# Interface substitutions in an antibody Fv designed against a Flavobacteriales restriction endonuclease

The target is a restriction endonuclease from Flavobacteriales.

Target sequence: MIQTIENPETVKELLESIVTHLENRGYENIKADHPDYETPTKFIQQNDESELIPDVTARRNGSKYYFEIAQKTDKKDELVSKWKLLATMAHIKNSQFKVFVPHGSMQFTRRILKQNNIDAGVVSI

Starting Fv, with heavy (HC) and light (LC) chains each numbered sequentially: VH: EVQLVESGGDLVKPGGSLKLSCAASGFLIRLFSMSWVRQTPDKRLEWVATILPLGDDTYYPDTVKGRFTISRDNAKNTLYLQMSSLKSEDTAMYYCTRTDNKLALKSFVFVYWGQGTSVTVSS VL: NIMMTQSPSSLAVSAGEKVTMNCKSSQSVFNSRKKINALAWYQQKPGQSPKLLIYWASTRASGVPDRFTGSGSGTDFTLTISSVQTEDLAVYYCHQSLSLSDVTFGGGTKLEIK

Here is the predicted structure of the unmutated complex.
Amino acid sequence: MIQTIENPETVKELLESIVTHLENRGYENIKADHPDYETPTKFIQQNDESELIPDVTARRNGSKYYFEIAQKTDKKDELVSKWKLLATMAHIKNSQFKVFVPHGSMQFTRRILKQNNIDAGVVSI
Amino acid sequence: EVQLVESGGDLVKPGGSLKLSCAASGFLIRLFSMSWVRQTPDKRLEWVATILPLGDDTYYPDTVKGRFTISRDNAKNTLYLQMSSLKSEDTAMYYCTRTDNKLALKSFVFVYWGQGTSVTVSS
Amino acid sequence: NIMMTQSPSSLAVSAGEKVTMNCKSSQSVFNSRKKINALAWYQQKPGQSPKLLIYWASTRASGVPDRFTGSGSGTDFTLTISSVQTEDLAVYYCHQSLSLSDVTFGGGTKLEIK
């Protein structure tokens, strides 16, 4: 989850709506970085042992998918590192990494993906 | 503070059309499942339409499918019900409703209700 | 579609009495995947919009007094008011939502206070 400049309560509402959206689209085992949901499996970075928790993970047809909420941030290096990891993990698992993009964040999101060559689906919200 | 305010109810002739509005405040309409539920003159409640969050997936009972369309304008934070080919059986008080996403994971319930807008279909 | 039948259609009791009303579905409303009964109860006081009282058959919504109790499973459900207050004058509706495409209400039970 990216909690940078935005209101934390708004991020919780976005996570709740994404979980509901995925449930309605046939996803199962939905986990979210949110106190009322099961926490997604975290990743431990080899270099400094820092933890990366995807915003949402879910399964569909036996494949594990990774999802992130895109919000503008000054911590671009951290965002890029996280999204590269998630895109790589999705590729290894023969699935997809998808980014949910709130109103006003589309240009920022597309630029990050293109400039860093990150393979991700984009979902406007 | 969640608030839902319906408008656009009117007297219309059979076969006519009408568009209802529901102005939402206190939350972003795109993040929640929204529904219309109507109450007929004999006080029966009938579910009419649902639109899901973050997309345009919609659901209708057979009684209105093909005649009614639920939609929303996220920029105006407003839900709509476009009604066409109206029948006398469509005479009712129309309520705008919202659920909670966490409750919706297990079952769909109507948590917040507006005050309603009245539709009369009569010659 | 799942038909919901409520009984009685109306009843009158004195304040302080216990009230029980029933809701029966034409087929089970138990969601085996989610482990809940997709059954809710709504209260509608005169001149007001409906208000959610109970969801998942037995869970009280926020702000609902504990004198309201929901019970039952499968096809047979009960709403109980342990000590009726004058402000409980209302019509009570049960509602099932096992599927997003099949959402139905019972016909209501009108509660009057003598």
């Amino acid at each position: 989850m990216i909690q940078t400049i935005e209101n934390p309560e708004t991020v919780k509402e976005l996570l709740e709506s994404i979980v509901t959206h995925l449930e309605n689209r046939g996803y199962e085992n939905i986990k979210a970085d949110h106190p009322d949901y099961e926490t997604p499996t975290k990743f431990i970075q080899q270099n400094d042992e820092s933890e990366l928790i995807p915003d949402v993970t879910a399964r569909r047809n036996g494949s594990k998918y990774y999802f992130e909420i895109a919000q503008k941030t000054d911590k671009k290096d951290e965002l890029v590192s996280k999204w590269k990891l998630l895109a790589t993990m999705a590729h290894i698992k023969n699935s997809q990494f998808k980014v949910f993009v709130p109103h006003g964040s589309m240009q920022f999101t597309r630029r990050i993906l293109k400039q860093n060559n990150i393979d991700a689906g984009v979902v406007s919200i | 503070e969640v608030q839902l305010v319906e408008s656009g109810g009117d007297l219309v002739k059979p076969g006519g059309s009408l568009k209802l509005s529901c102005a939402a405040s206190g939350f972003l309409i795109r993040l929640f499942s929204m529904s219309w539920v109507r109450q007929t003159p004999d006080k029966r409640l009938e579910w009419v339409a649902t639109i899901l969050p973050l997309g345009d997936d919609t659901y209708y009972p057979d009684t209105v499918k093909g005649r009614f369309t639920i939609s929303r304008d996220n920029a105006k934070n407003t839900l709509y019900l476009q009604m066409s080919s109206l029948k006398s059986e469509d005479t009712a008080m129309y309520y705008c409703t919202r659920t909670d996403n966490k409750l919706a994971l297990k079952s769909f319930v109507f948590v917040y209700w507006g005050q309603g807008t009245s539709v009369t279909v009569s010659s | 579609n799942i038909m919901m039948t409520q009984s009685p259609s109306s009843l009158a009791v004195s304040a302080g009495e216990k009230v029980t009303m029933n809701c029966k579905s034409s087929q089970s409303v138990f969601n085996s995947r989610k482990k809940i009964n997709a059954l809710a109860w709504y209260q509608q006081k005169p001149g007001q919009s409906p208000k959610l009282l109970i969801y998942w058959a037995s869970t009280r919504a926020s702000g609902v007094p504990d004198r309201f109790t929901g019970s039952g499973s499968g096809t047979d459900f009960t709403l109980t008011i342990s000590s009726v207050q004058t402000e409980d004058l209302a019509v009570y509706y049960c509602h099932q939502s096992l599927s997003l495409s099949d959402v139905t209400f019972g016909g209501g039970t009108k509660l009057e206070i003598k």

None of these binders has been made or assayed, and all structures and binding effects are predictions.

## CDR-H1 and CDR-H2

HC G55V is predicted to be affinity-neutral relative to the starting design, which serves as the reference until a mutant improves on it. The CDR-H2 glycine has no stable contact with the target. Valine rests against target H21, but the neighbouring HC L54 loses its own contact with that histidine. One hydrophobic contact appears to replace another, which may explain the lack of a net gain. The substitution is not retained.

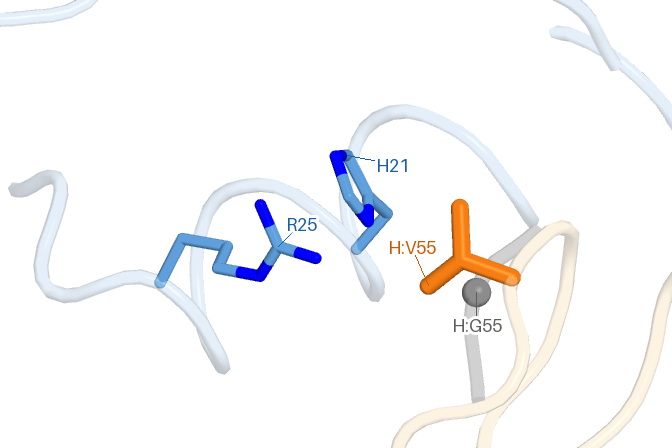
HC G55V is shown with target H21 and R25, with the old residue in gray, the new one in orange and target residues in blue. Each close-up shows one of several predicted models, with close polar atoms joined by dashes; the text goes by what most predictions agree on, which may be fewer bonds.

If HC L28I+L31F is introduced, the prediction is improved binding. Both positions lie in CDR-H1. HC L28 has no persistent partner, whereas isoleucine lies against target Q3. At HC position 31, phenylalanine covers the same helical target residues as leucine: E13, L14 and S17. The added contact, the broader aromatic surface or both could account for the gain, as neither substitution is examined alone. The double mutant becomes the reference.

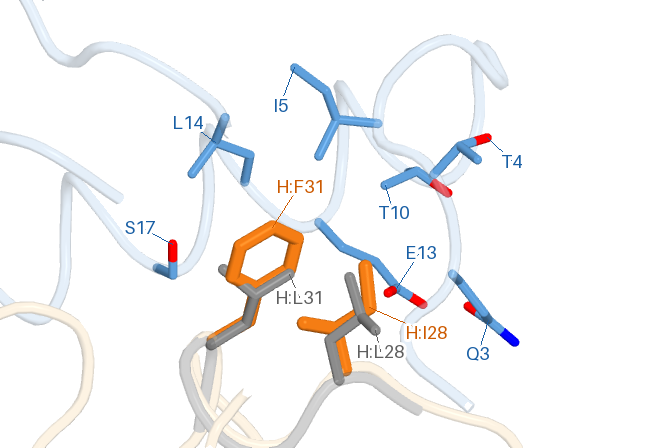
HC L28I+L31F is shown with target Q3, T4, I5, T10, E13, L14 and S17.

With HC L52R on the binder, predicted binding falls sharply against the reference. The CDR-H2 leucine sits against target N24, while arginine only grazes target T20 and N24. Elsewhere, target T20 loses its packing with HC P53 and a hydrogen bond from HC N101, and HC R30 no longer bonds to the backbone of target S124. New contacts of HC F32 with target E13 and HC L105 with target T20 do not compensate. The long, charged side chain probably fits poorly here and unsettles its surroundings. Leucine is kept.

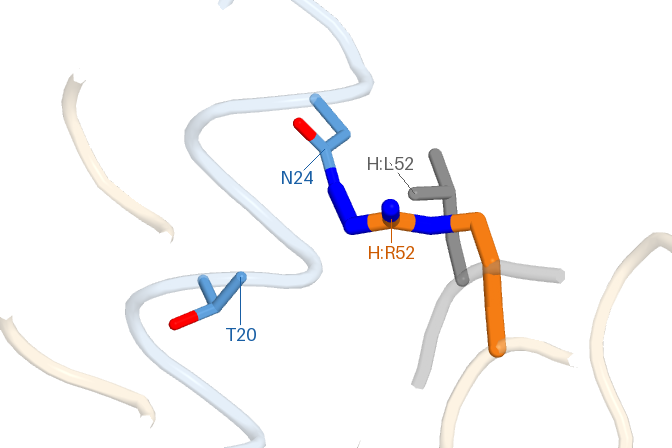
HC L52R is shown with target T20 and N24.

## Heavy-chain loops and CDR-L1

As a variant of the reference, HC D57W + LC K34N is predicted to be a far weaker binder. In the reference, HC D57 in CDR-H2 forms a salt bridge with target R25, and LC K34 in CDR-L1 forms one with target E23. Both replacements are uncharged. The mutant cannot be placed reliably on the target, so its contacts are unknown. Loss of charge pairing is a plausible cause, although this mutant does not separate the two sites. Neither substitution is carried forward.

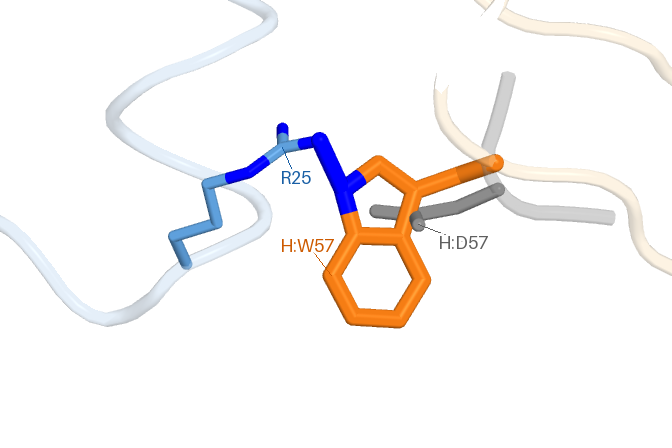
HC D57W is shown with target R25.

As a result of HC I28S, much of the predicted affinity is lost. The CDR-H1 isoleucine contacts Q3 in the target's N-terminal loop, and the small, polar serine offers little surface for such packing. The mutant has no well-defined binding mode. Lost packing alone does not readily explain so large a drop, because the starting leucine also lacks a lasting contact. Hydrophobic bulk here may additionally support the shape of CDR-H1. Isoleucine stays.

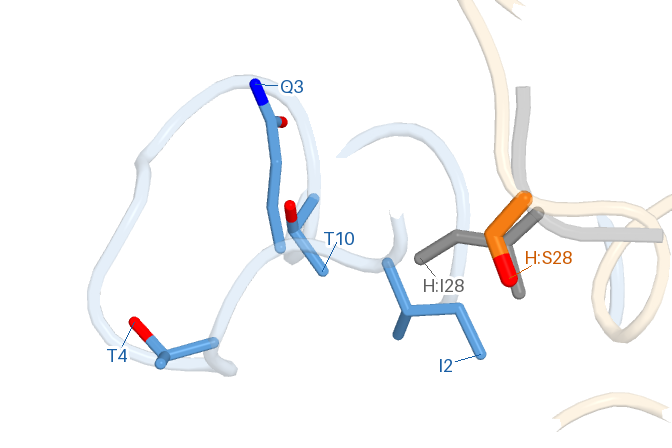
HC I28S is shown with target I2, Q3, T4 and T10.

Assuming the binder acquires HC D57Y, the complex is expected to be much less stable. Tyrosine removes the carboxylate that pairs with target R25, and the resulting model is too uncertain to assign new contacts. Aromatic rings can stack against arginine, but neither mutant with a ring at this position suggests a useful exchange. Because LC K34 is intact here, replacing HC D57 is sufficient for a large predicted loss, consistent with a need for a compact acidic residue. The reference is unchanged.

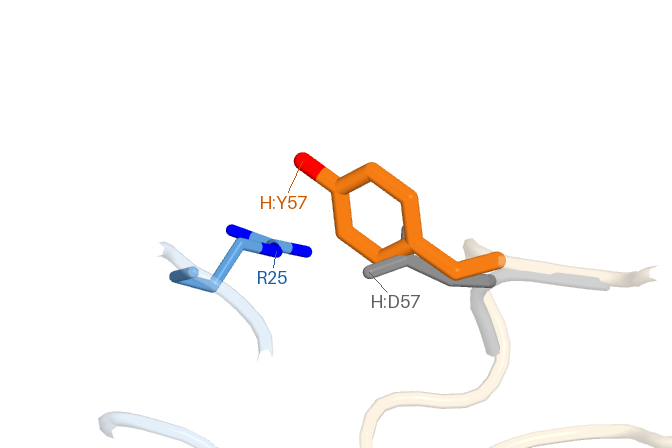
HC D57Y, superimposed on the reference pose, is shown with target R25.

HC K102F is predicted to be strongly affinity-reducing. The CDR-H3 lysine lies against D36 in a target loop and forms a salt bridge with it. Phenylalanine supplies bulk without charge, and no dependable arrangement of the complex emerges. A nonpolar ring is probably a poor partner for this acidic part of the target. Lysine is retained.

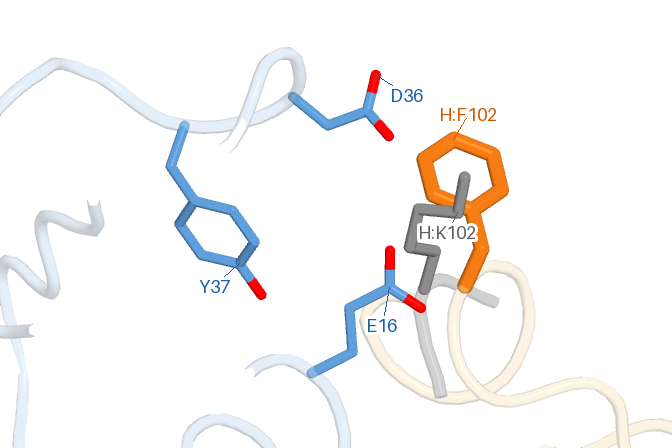
HC K102F is shown with target E16, D36 and Y37.

If LC K34A is introduced, the computed outcome is severely impaired binding. Alanine has neither the reach nor the charge to reproduce the lysine's salt bridge with target E23, and the mutant's position on the target is unresolved. HC D57 is intact, so the light-chain site appears to matter in its own right. The adjacent LC R33, which also pairs with target E23, seems unable to compensate. The substitution is discarded.

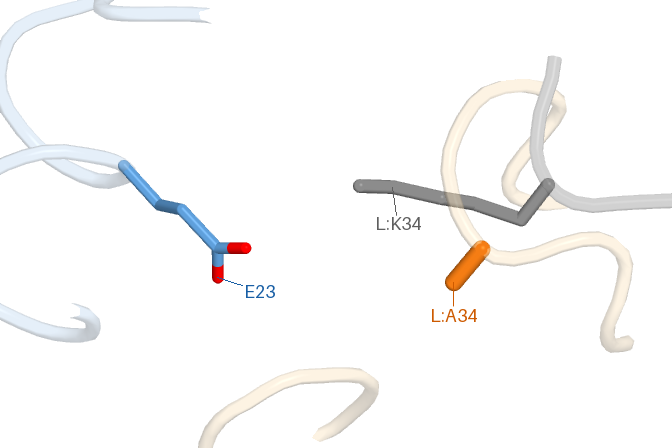
LC K34A is shown with target E23.

With HC L52F on the binder, modelled binding drops far below that of the reference. Leucine contacts target N24, whereas the phenylalanine mutant gives no trustworthy structure from which to read contacts. Phenylalanine preserves hydrophobicity, so the charge introduced by HC L52R cannot explain both results. Limited room beside the target helix, suited to leucine but not to a longer or wider side chain, would fit both. Leucine again stays.

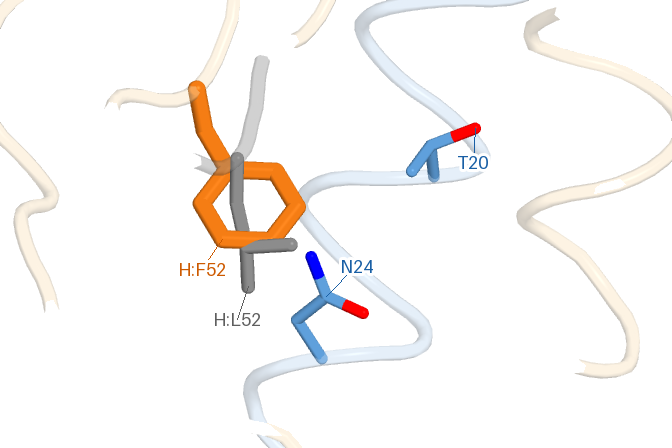
HC L52F is shown with target T20 and N24.

As a variant of the reference, HC N101Y is expected to bind much more weakly. The CDR-H3 asparagine nestles against target E16 and T20 and hydrogen-bonds to the threonine through both backbone and side chain. The tyrosine's contacts cannot be assigned with confidence. Its large ring plausibly prevents the loop from approaching the helix so closely. The reference keeps asparagine.

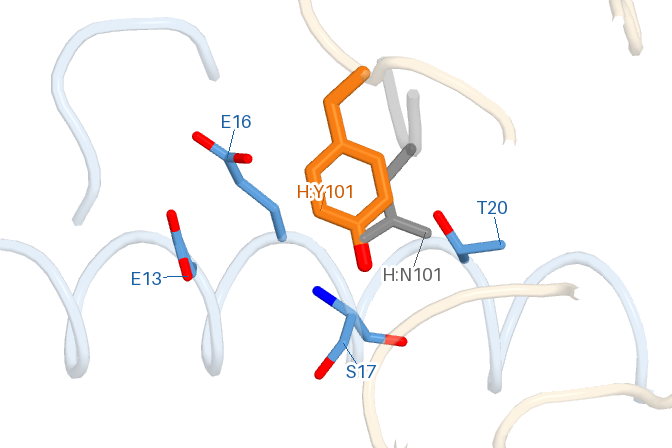
HC N101Y, superimposed on the reference pose, is shown with target E13, E16, S17 and T20.

## Heavy-chain positions around target E13, E16 and S17

As a result of HC F32Y, the binder gains predicted affinity. The CDR-H1 phenylalanine makes only marginal contact with target E13, while tyrosine forms a hydrogen bond to it. The two side chains differ only by a hydroxyl, a good donor for a carboxylate, so the gain probably comes from extending an existing ring to reach a polar partner. This mutant becomes the reference, which now carries HC L28I+L31F+F32Y.

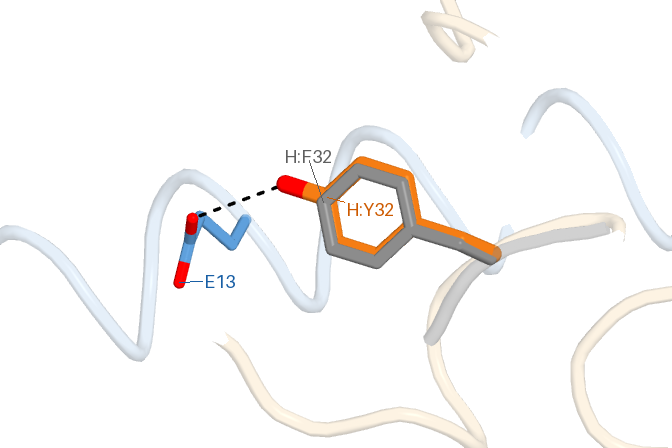
HC F32Y is shown with target E13.

Assuming the binder acquires HC P53N, the complex is predicted to be more stable. The CDR-H2 proline rests on target T20, and its backbone hydrogen-bonds to target H21. Asparagine instead bonds to both the backbone and the side chain of target S17.

Nearby contacts also shift. HC F31 exchanges its packing against target S17 for a backbone hydrogen bond to it. HC N101 gains contact with the same serine and loses its side-chain hydrogen bond to target T20, while HC K102 comes to lie against target E16. A small amide that can both donate and accept hydrogen bonds seems well suited to the serine, and the resulting network apparently outweighs the lost contacts. HC P53N joins the reference.

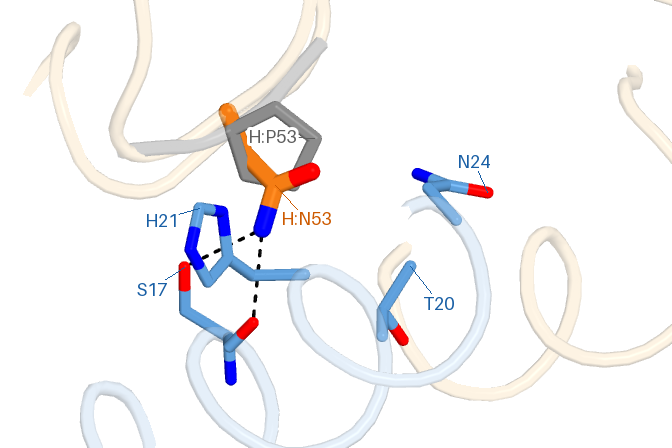
HC P53N is shown with target S17, T20, H21 and N24.

For HC N101D+K102T, the prediction is a large reduction in affinity. In the reference, HC N101 contacts target E16, S17 and T20, with a backbone hydrogen bond to the threonine. HC K102 lies along target E16 and pairs with target D36. The mutant has no reliable bound geometry. Together the substitutions turn this CDR-H3 segment from positive to negative beside acidic target residues, so repulsion and loss of the salt bridge are likely contributors. Their separate effects are unresolved, and neither is kept.

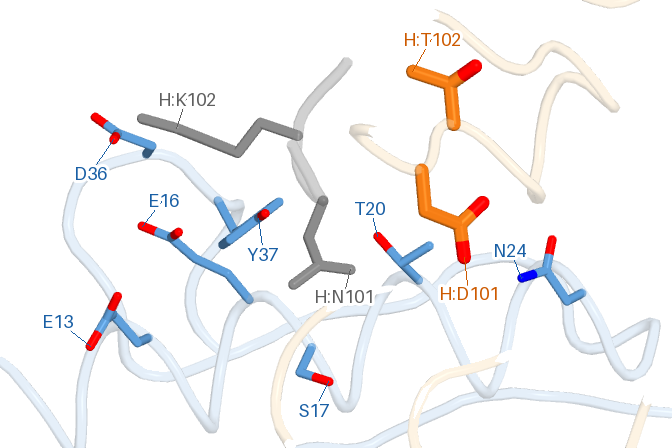
HC N101D+K102T, superimposed on the reference pose, is shown with target residues including E16, S17, T20 and D36.

If HC R30H+N53K is introduced, binding is expected to be greatly impaired. HC R30 in CDR-H1 reaches the target's C-terminus, hydrogen-bonding to the backbone of target S124 and touching target I125, while HC N53 bonds to target S17. The mutant's placement is too uncertain to describe. Histidine may be too short to reach the C-terminus, and lysine may be too long for the serine site, where its side chain also could not accept a hydrogen bond. Either substitution or both may be responsible, and the reference stands.

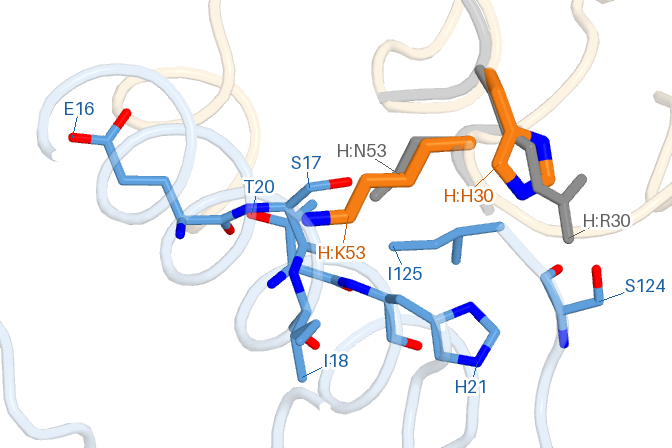
HC R30H+N53K, superimposed on the reference pose, is shown with target residues including S17, T20, H21, S124 and I125.

## The interface as a whole

The best design overall carries HC L28I+L31F+F32Y+P53N with an unchanged light chain. It is predicted to bind far better than the starting design, and its interface is modelled with confidence.

Final sequence: VH: EVQLVESGGDLVKPGGSLKLSCAASGFIIRFYSMSWVRQTPDKRLEWVATILNLGDDTYYPDTVKGRFTISRDNAKNTLYLQMSSLKSEDTAMYYCTRTDNKLALKSFVFVYWGQGTSVTVSS VL: NIMMTQSPSSLAVSAGEKVTMNCKSSQSVFNSRKKINALAWYQQKPGQSPKLLIYWASTRASGVPDRFTGSGSGTDFTLTISSVQTEDLAVYYCHQSLSLSDVTFGGGTKLEIK

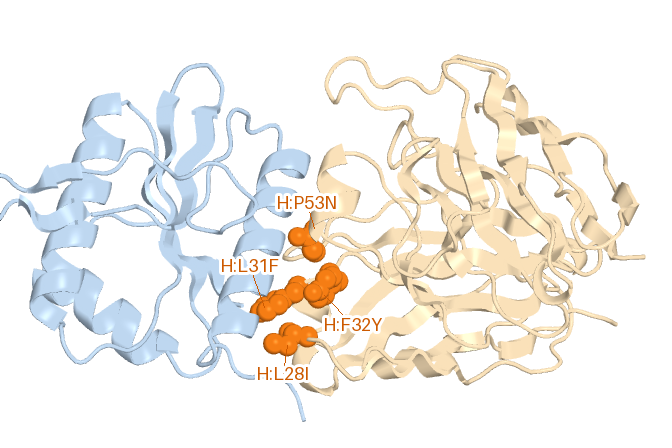
The whole final complex is shown with the target in pale blue, the binder in pale orange and side chains that differ from the start as orange spheres.

The predictions favor a binder that follows the target helix from T10 to R25 and complements the charges on and beside it. This means an acid at HC 57 for target R25, a base at HC 102 for target D36 and a base at LC 34 for target E23. Along the helix, they favor tyrosine at HC 32 for target E13, and small neutral amides at HC 53 and HC 101 for target S17 and T20.

The preferred packing residues are leucine at HC 52 and, as a pair, isoleucine at HC 28 and phenylalanine at HC 31. HC R30, HC L54, HC L105 and LC R33 also form part of the modelled interface, although none is varied alone.

The predictions argue against neutralizing the salt bridges, enlarging HC 52 or HC 101, placing a small polar residue at HC 28, making HC 101–102 acidic, or combining histidine at HC 30 with lysine at HC 53. A contact that merely displaces a neighbour's, as with valine at HC 55, brings no predicted benefit.